A minibinder against Aeromonas shikimate kinase

The surface that this binder covers on Aeromonas shikimate kinase runs from one helix, across a short strand and its neighboring loops, to a second helix. Aromatic and aliphatic side chains lie among charged ones, many of them basic. The 72-residue binder meets this surface mainly with its third strand and second helix. All structures and binding effects described here come from computation, not measurement, and may be mistaken.

Target sequence: MTNITQEALIKELEKLEAGSIIAIEGPCSSGKTTLSQVISKRLRLQYIDTDCFIINTKDEYISWLDIEHIKEVINSFSDRKKSLIVSGICLQRTLSLIGLSATFTVYIKKLSNEGIWNYGFDISNCMENGDNSIPTLQPHKSDMVYHLEYAPHEKANFIYTYQTD

Starting binder sequence: MSLEEYVEEAERKYGIEIEIVEDDDGDLTIRLRHGNRQMEASLINDDDDDDAEEDAWELVYLFIQMVKKEQQ

The two are predicted to dock like this:
């Protein structure tokens, strides 16, 4: 029992049917891996990080991923009615490429020590100012385009918010 | 073929790097790496959950199979 937000999330995830795909989303360095590990231990589920499936760095982030390997892992767990935690950036787009969608989505909002979700301002700035405000380097460029297109931070089933020191 | 034999074959025959890392709680993570590919599988030790270890080995099997296909 580390905090109230974690307990609330665990209770929601316990309601899911066997064979669920649990998506953990958020920008780079938002704490996706840490949260995935907590959930994995609490619910006795495996997790995968899509960044572990990078096989090149050519072009844009989505083309870096071995999506066929990701598909095989997810289908293996689904076929056996085993839930799986899947964490990563651009995650709904990645799942869509292999004909899948998440059963339940968690979006992480990492707040500064002043309680500010700085990535939220970055998204708003890009919405207002167009292509010139989008990051130029991968994977940040692809992740911002993903946020503008998919709005994972608005559509997630659960918003996991925590504040750093 | 047993999982142990499969892992030994993976290391010797296919050059897959395997590392086992223990956390402060005594739980083990299996890390596999080959070239640009990597995977982690968690061995959550719980007497009441026989399936948890099996799920970790499934990740290991799938990783090794993908590396084998790549080398065909």
């Amino acid at each position: 029992m580390t905090n109230i937000t974690q307990e609330a999330l665990i209770k929601e995830l316990e309601k899911l049917e066997a064979g669920s795909i649990i998506a953990i989303e958020g920008p780079c360095s938002s704490g996706k891996t840490t949260l995935s590990q907590v959930i994995s231990k609490r619910l006795r589920l495996q997790y995968i990080d899509t960044d572990c499936f990078i096989i090149n760095t050519k072009d844009e982030y989505i083309s870096w991923l071995d999506i066929e390997h990701i598909k095989e892992v997810i289908n293996s767990f689904s076929d056996r009615k085993k839930s799986l935690i899947v964490s990563g950036i651009c995650l709904q787009r990645t799942l869509s490429l292999i004909g899948l969608s998440a059963t339940f989505t968690v979006y992480i909002k990492k707040l500064s020590n002043e309680g500010i979700w700085n990535y939220g301002f970055d998204i708003s700035n890009c919405m207002e100012n167009g292509d010139n405000s989008i990051p130029t380097l991968q994977p940040h460029k692809s992740d911002m385009v993903y946020h503008l297109e998919y709005a994972p931070h608005e559509k997630a089933n659960f918003i996991y918010t925590y504040q750093t020191d | 073929m047993s999982l142990e034999e499969y892992v030994e074959e993976a290391e010797r025959k296919y050059g897959i790097e395997i590392e086992i890392v223990e956390d402060d709680d005594g739980d083990l993570t299996i890390r596999l790496r080959h070239g640009n590919r990597q995977m982690e599988a968690s061995l959550i030790n719980d007497d009441d959950d026989d399936d948890a270890e099996e799920d970790a080995w499934e990740l290991v099997y799938l990783f090794i199979q993908m590396v084998k296909k790549e080398q065909q």

Each design carries mutations in the binder and is compared with the reference, the best design up to that point, which initially is the starting sequence.

D55E lengthens a helix aspartate that lies against the target's Phe77 and forms salt bridges with its Arg80 and Lys82. The design is predicted to bind much worse, and no reliable complex emerges. Since the charge is unchanged, the site probably demands a particular reach.

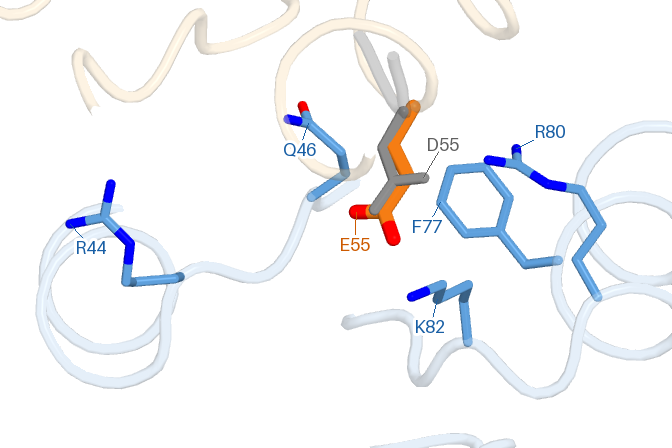
D55E near target Phe77, Arg80 and Lys82, with the old side chain gray, the new one orange and target residues blue. The close-ups each come from a single predicted structure, whose polar contacts are dashed; the description keeps to bonds found in a majority of the models.

A41N and F63P replace residues that only graze the target's Gln46 and His69, respectively. Predicted affinity decreases. The asparagine brushes target Tyr47 and Cys52, while the proline makes no lasting contact. Proline may disturb the helix, though neither mutation is tested alone.

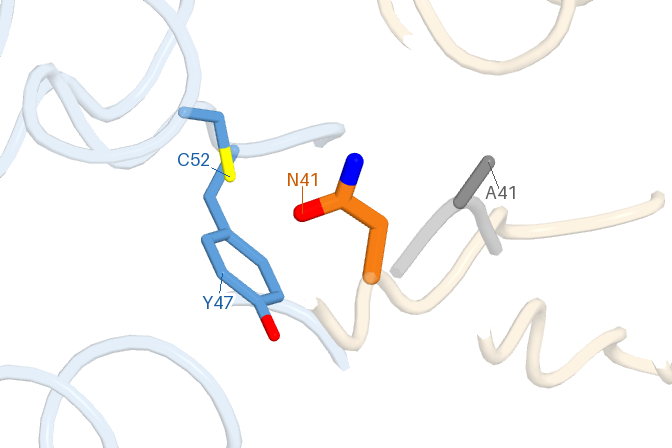
A41N near target Tyr47 and Cys52, with the old binder laid onto the new pose.

R37N removes an arginine that touches target Ile55, pairs with Asp66 and hydrogen-bonds to His69; D49Q changes a loop residue at the fringe of target Arg44. The pair underperforms in silico. The asparagine only skims target Cys52 and Ile54, and the glutamine has no steady partner, so lost reach at position 37 is a plausible cause.

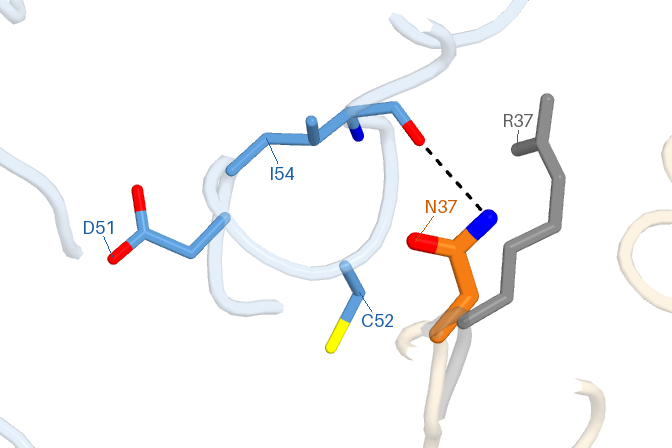
R37N near target Asp51, Cys52 and Ile54, with the old binder laid onto the new pose.

A56L enlarges a helix residue in marginal contact with target Gln46. Predicted affinity is essentially unchanged, and the reference stays. Leucine makes the same faint contact, suggesting that the extra bulk finds nothing to fill.

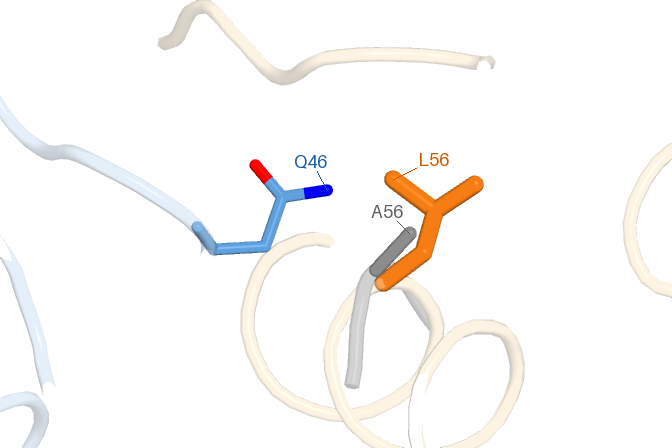
A56L beside target Gln46.

R37M, on its own, replaces the arginine that reaches target Ile55, Asp66 and His69. This mutation is expected to reduce affinity. Methionine manages only a light touch on target Cys52. It is long but uncharged, so the arginine's polar tip probably matters as well as its length.

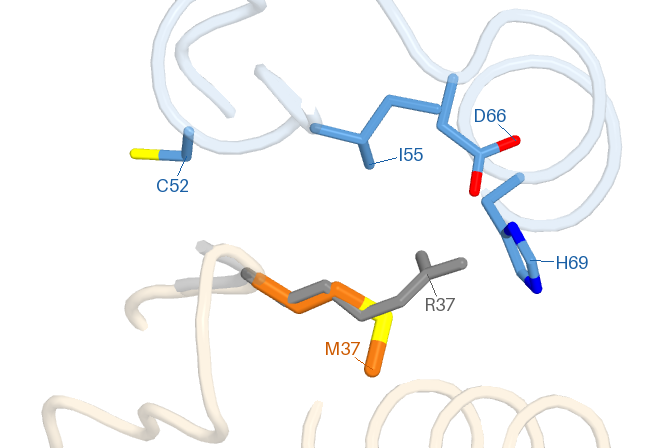
R37M with target Cys52, Ile55, Asp66 and His69.

E58L changes a glutamate that hydrogen-bonds to target Ser76 and rests against Arg80. The design performs about the same in silico and is not adopted. Leucine settles against target Phe77, perhaps trading polar contact for an equivalent nonpolar one. Binder Arg37 also exchanges its salt bridge for contacts with target Cys52, so that bridge alone may not explain the arginine's value.

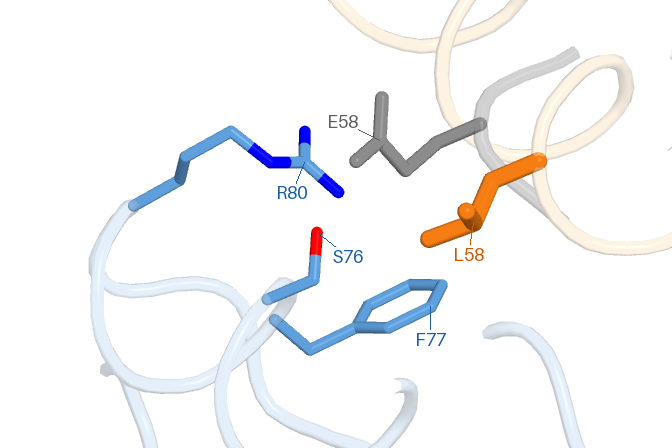
E58L among target Ser76, Phe77 and Arg80.

R37N returns, now with K69H, which replaces a lysine paired with target Glu72. The modelled interface deteriorates. The asparagine lies against target Cys52, and the histidine hardly reaches Asp66. Two salt bridges are gone, and either loss could contribute.

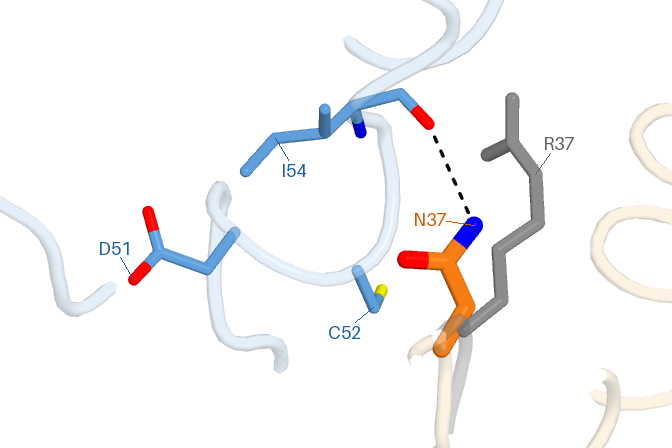
R37N near target Asp51, Cys52 and Ile54, with the old binder laid onto the new pose.

E58D shortens the glutamate beside target Ser76 and Arg80, and F63Y adds a hydroxyl to the ring grazing target His69. Predicted affinity holds level, leaving the reference in place. The aspartate forms a salt bridge with target Arg80 and the tyrosine leans on His69, but losses elsewhere, including a bridge to target Arg44, may offset these gains.

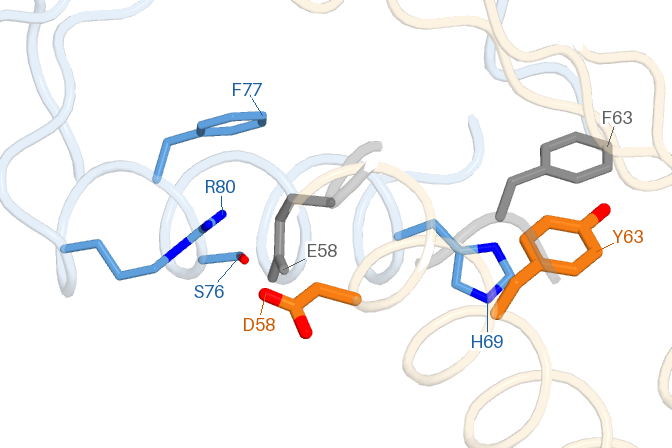
E58D and F63Y with target His69, Ser76, Phe77 and Arg80.

M39K puts a charge in place of the strand methionine that rests on target Phe53. Predicted affinity decreases sharply, and the binder finds no convincing placement. The likely reason is the cost of burying an ammonium group in a largely nonpolar patch.

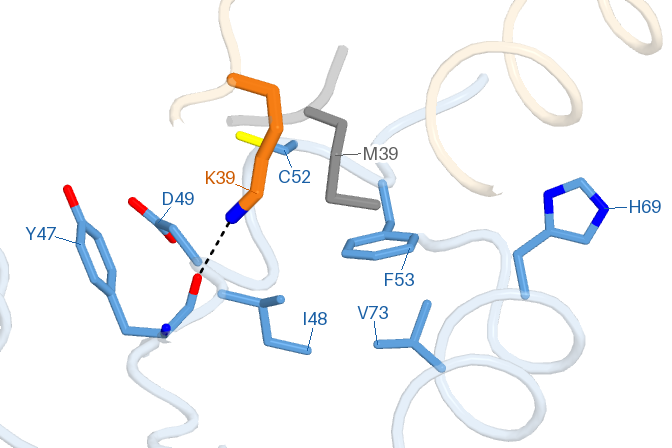
M39K amid target Ile48, Cys52, Phe53, His69 and Val73.

M39F makes the same Phe53 contact residue aromatic, while L59V shortens a leucine touching target Gln46 and Phe77. Together they underperform badly in silico. The phenylalanine meets target Phe53 and His69, and the valine keeps the leucine's partners, so the contacts do not explain the drop. A rigid ring may fit poorly, or valine may weaken the helix.

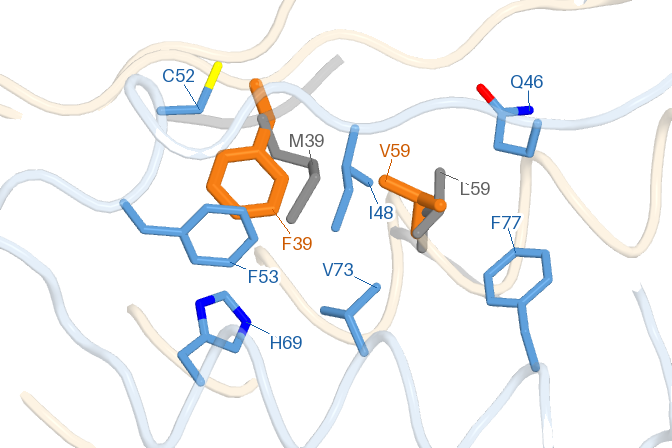
M39F and L59V with target Gln46, Phe53, His69, Val73 and Phe77.

D51E extends an aspartate that lies along target Lys82 and pairs with its charge; A56Q changes the alanine near target Gln46. The design is predicted to bind worse. The salt bridge survives without the close packing, the glutamine adds little, and binder Met39 leaves target Phe53. Looser packing may be responsible.

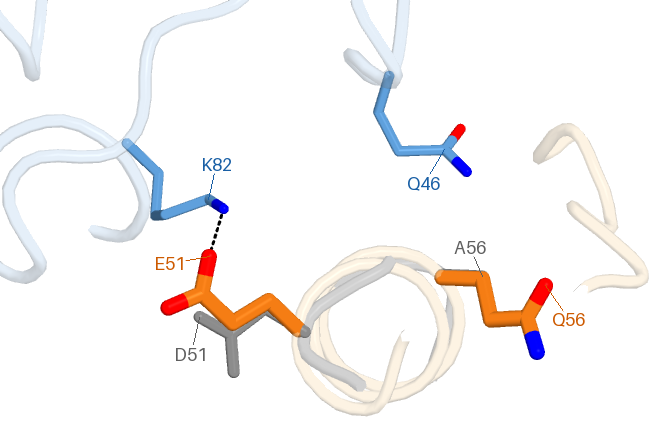
D51E and A56Q with target Gln46 and Lys82.

E40K reverses the charge of a strand residue that hydrogen-bonds to target Tyr47. This design outperforms in silico and becomes the reference. The lysine lies against target Cys52, and backbone hydrogen bonds now join it to Cys52 and binder Gln38 to target Ile54. Binder Met39 gains target His69, and binder Leu43 gains target Gln46. Closer seating of the strand seems to outweigh the salt bridges that binder Asp23 and Asp25 lose with target Lys41.

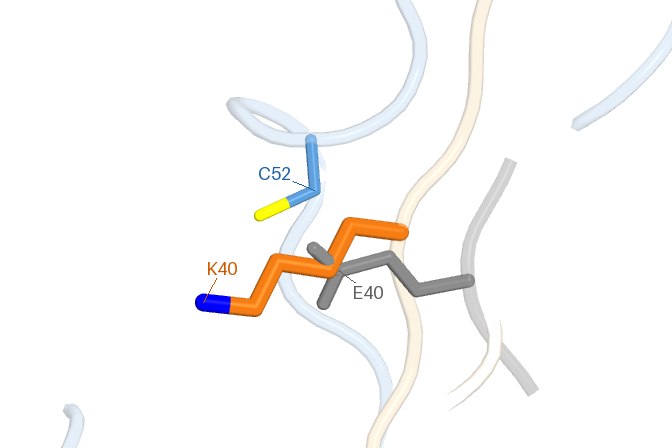
E40K beside target Cys52, with the old binder laid onto the new pose.

K40P replaces that lysine at target Cys52, and I44Q replaces a loop isoleucine that touches target Arg44 and bonds through its backbone to Gln46. The modelled interface deteriorates severely. The binder shifts, leaving the proline against target Tyr47 and the glutamine against Arg44, and the backbone bonds to Cys52 and Ile54 disappear. Proline lacks an amide hydrogen and suits strand pairing poorly, making it the likelier cause.

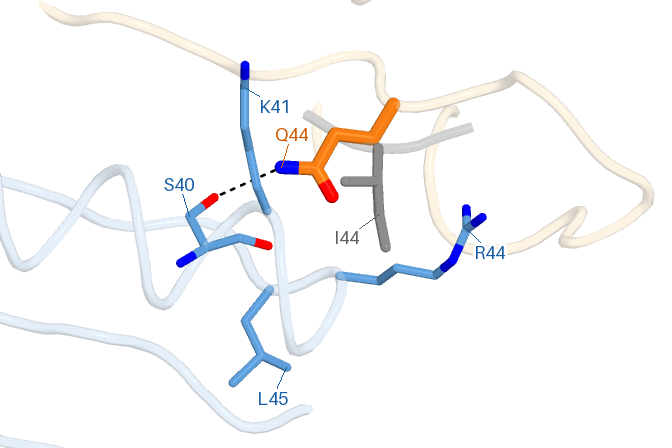
I44Q near target Ser40, Lys41, Arg44 and Leu45, with the old binder laid onto the new pose.

L43S makes the leucine against target Gln46 small and polar. Predicted affinity decreases. Serine holds no contact, and the backbone bonds to target Cys52 and Ile54 again vanish, which suggests that the leucine helps seat the whole strand.

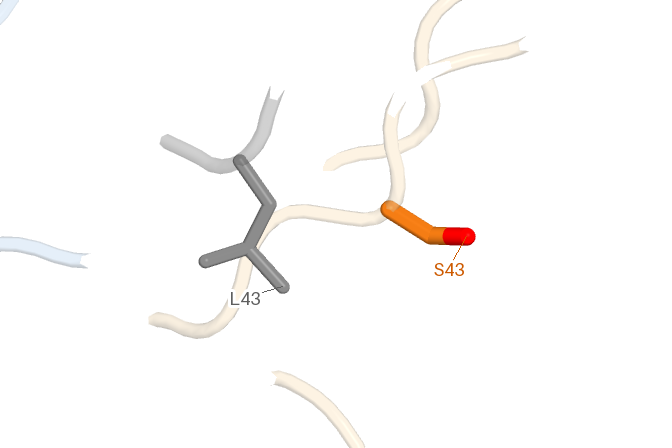
L43S, with the old binder laid onto the new pose and no target residue close enough to draw.

M39L branches the side chain lying on target Phe53 and His69, and D55G removes the one engaging target Gln46, Phe77, Arg80 and Lys82. The combination is expected to reduce affinity greatly. The binder moves, the leucine merely brushes target Cys52, and the glycine has no stable partner. Both sites were sensitive earlier, so either could account for the loss.

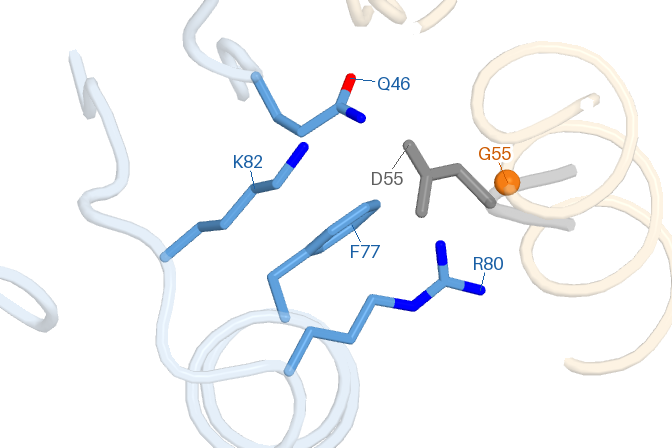
D55G with target Gln46, Phe77, Arg80 and Lys82.

S42E lengthens a serine in faint contact with target Gln46 and Tyr47, while I44F enlarges the isoleucine at target Arg44 and Gln46. Predicted affinity increases, and both mutations enter the reference. The glutamate hydrogen-bonds to target Gln37, lies against Tyr47 and pairs with its backbone. The phenylalanine spreads across target Ser40, Lys41, Arg44 and Leu45. Binder Lys40 loses its backbone bond to target Cys52, but broader coverage at this end apparently more than compensates; the credit cannot be divided.

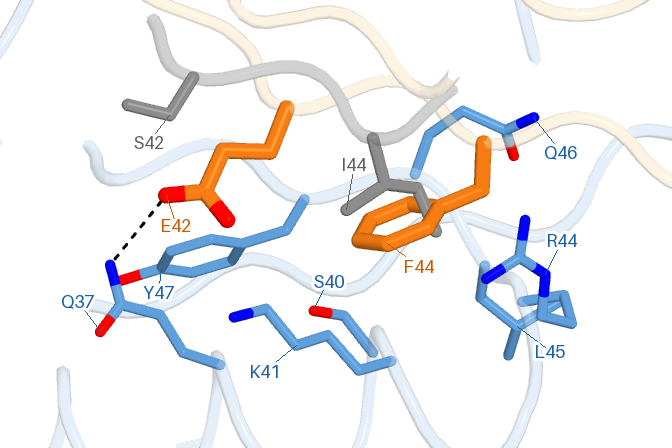
S42E and I44F with target Gln37, Ser40, Lys41, Arg44, Leu45 and Tyr47.

N36E charges a loop asparagine that now only skirts target Ile54 and Ile55. The design is predicted to bind far worse. The glutamate rests on target Ile55, and binder Gln38 loses its hydrogen bond to the backbone of target Ile54. A carboxylate may be ill suited to these nonpolar neighbors, though the contacts hardly explain so large an effect.

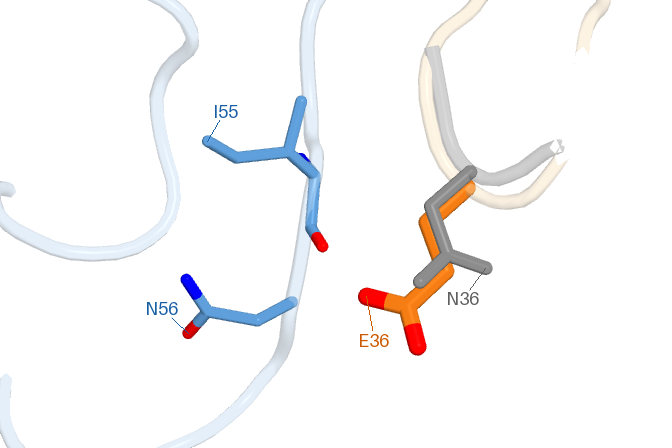
N36E beside target Ile55 and Asn56.

F44R exchanges the ring covering target Ser40, Lys41, Arg44 and Leu45 for a long, basic side chain. The modelled interface improves, and the mutation is kept. The arginine retains all those partners and adds a hydrogen bond to target Ser40, although binder Asp51 loses its salt bridge with target Lys82. Its aliphatic stem probably supplies the packing while its tip bonds, despite the positive charges nearby.

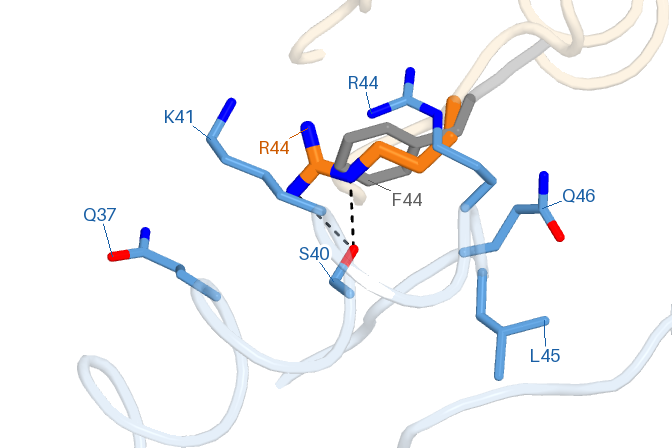
F44R with target Gln37, Ser40, Lys41, Arg44 and Leu45.

This design is the best overall. It differs from the start by E40K, S42E and I44R, has a confidently modelled interface, and is predicted to bind far better.

Final binder sequence: MSLEEYVEEAERKYGIEIEIVEDDDGDLTIRLRHGNRQMKAELRNDDDDDDAEEDAWELVYLFIQMVKKEQQ

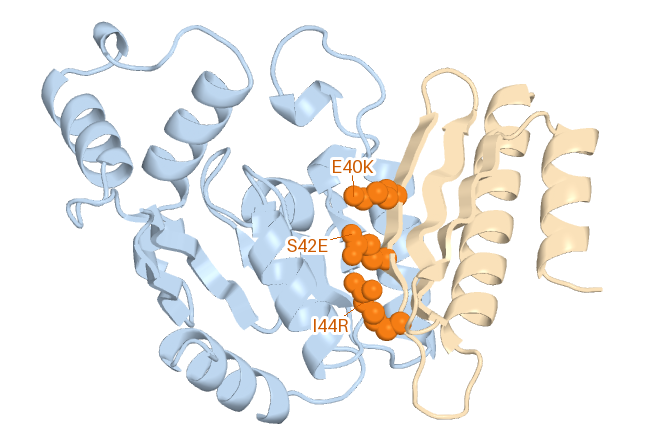
The final complex, with the target pale blue, the binder pale orange and the side chains that differ from the start shown as orange spheres.

The predictions favor a binder that seats a strand along target residues 46 to 54 and lays a helix beside it. On the helix, they favor a short acid, Asp55, facing the target's Phe77, Arg80 and Lys82, whereas binder positions 56 and 58 tolerate some variation. On the strand, they favor Arg37 reaching toward target Asp66, flexible, nonpolar Met39 on target Phe53 and His69, Lys40 at target Cys52, and Leu43 against target Gln46. Binder position 44 does best with a long side chain that both covers the target's Ser40 to Leu45 patch and donates a hydrogen bond, accompanied by Glu42 at target Gln37 and Tyr47.

The predictions disfavor lengthening the acid at binder position 55, placing lysine at 39 or glutamate at 36, removing the arginine at 37, and shrinking 43 to serine. Proline in the contacting strand or helix also looks unwise, although it appears only alongside other mutations.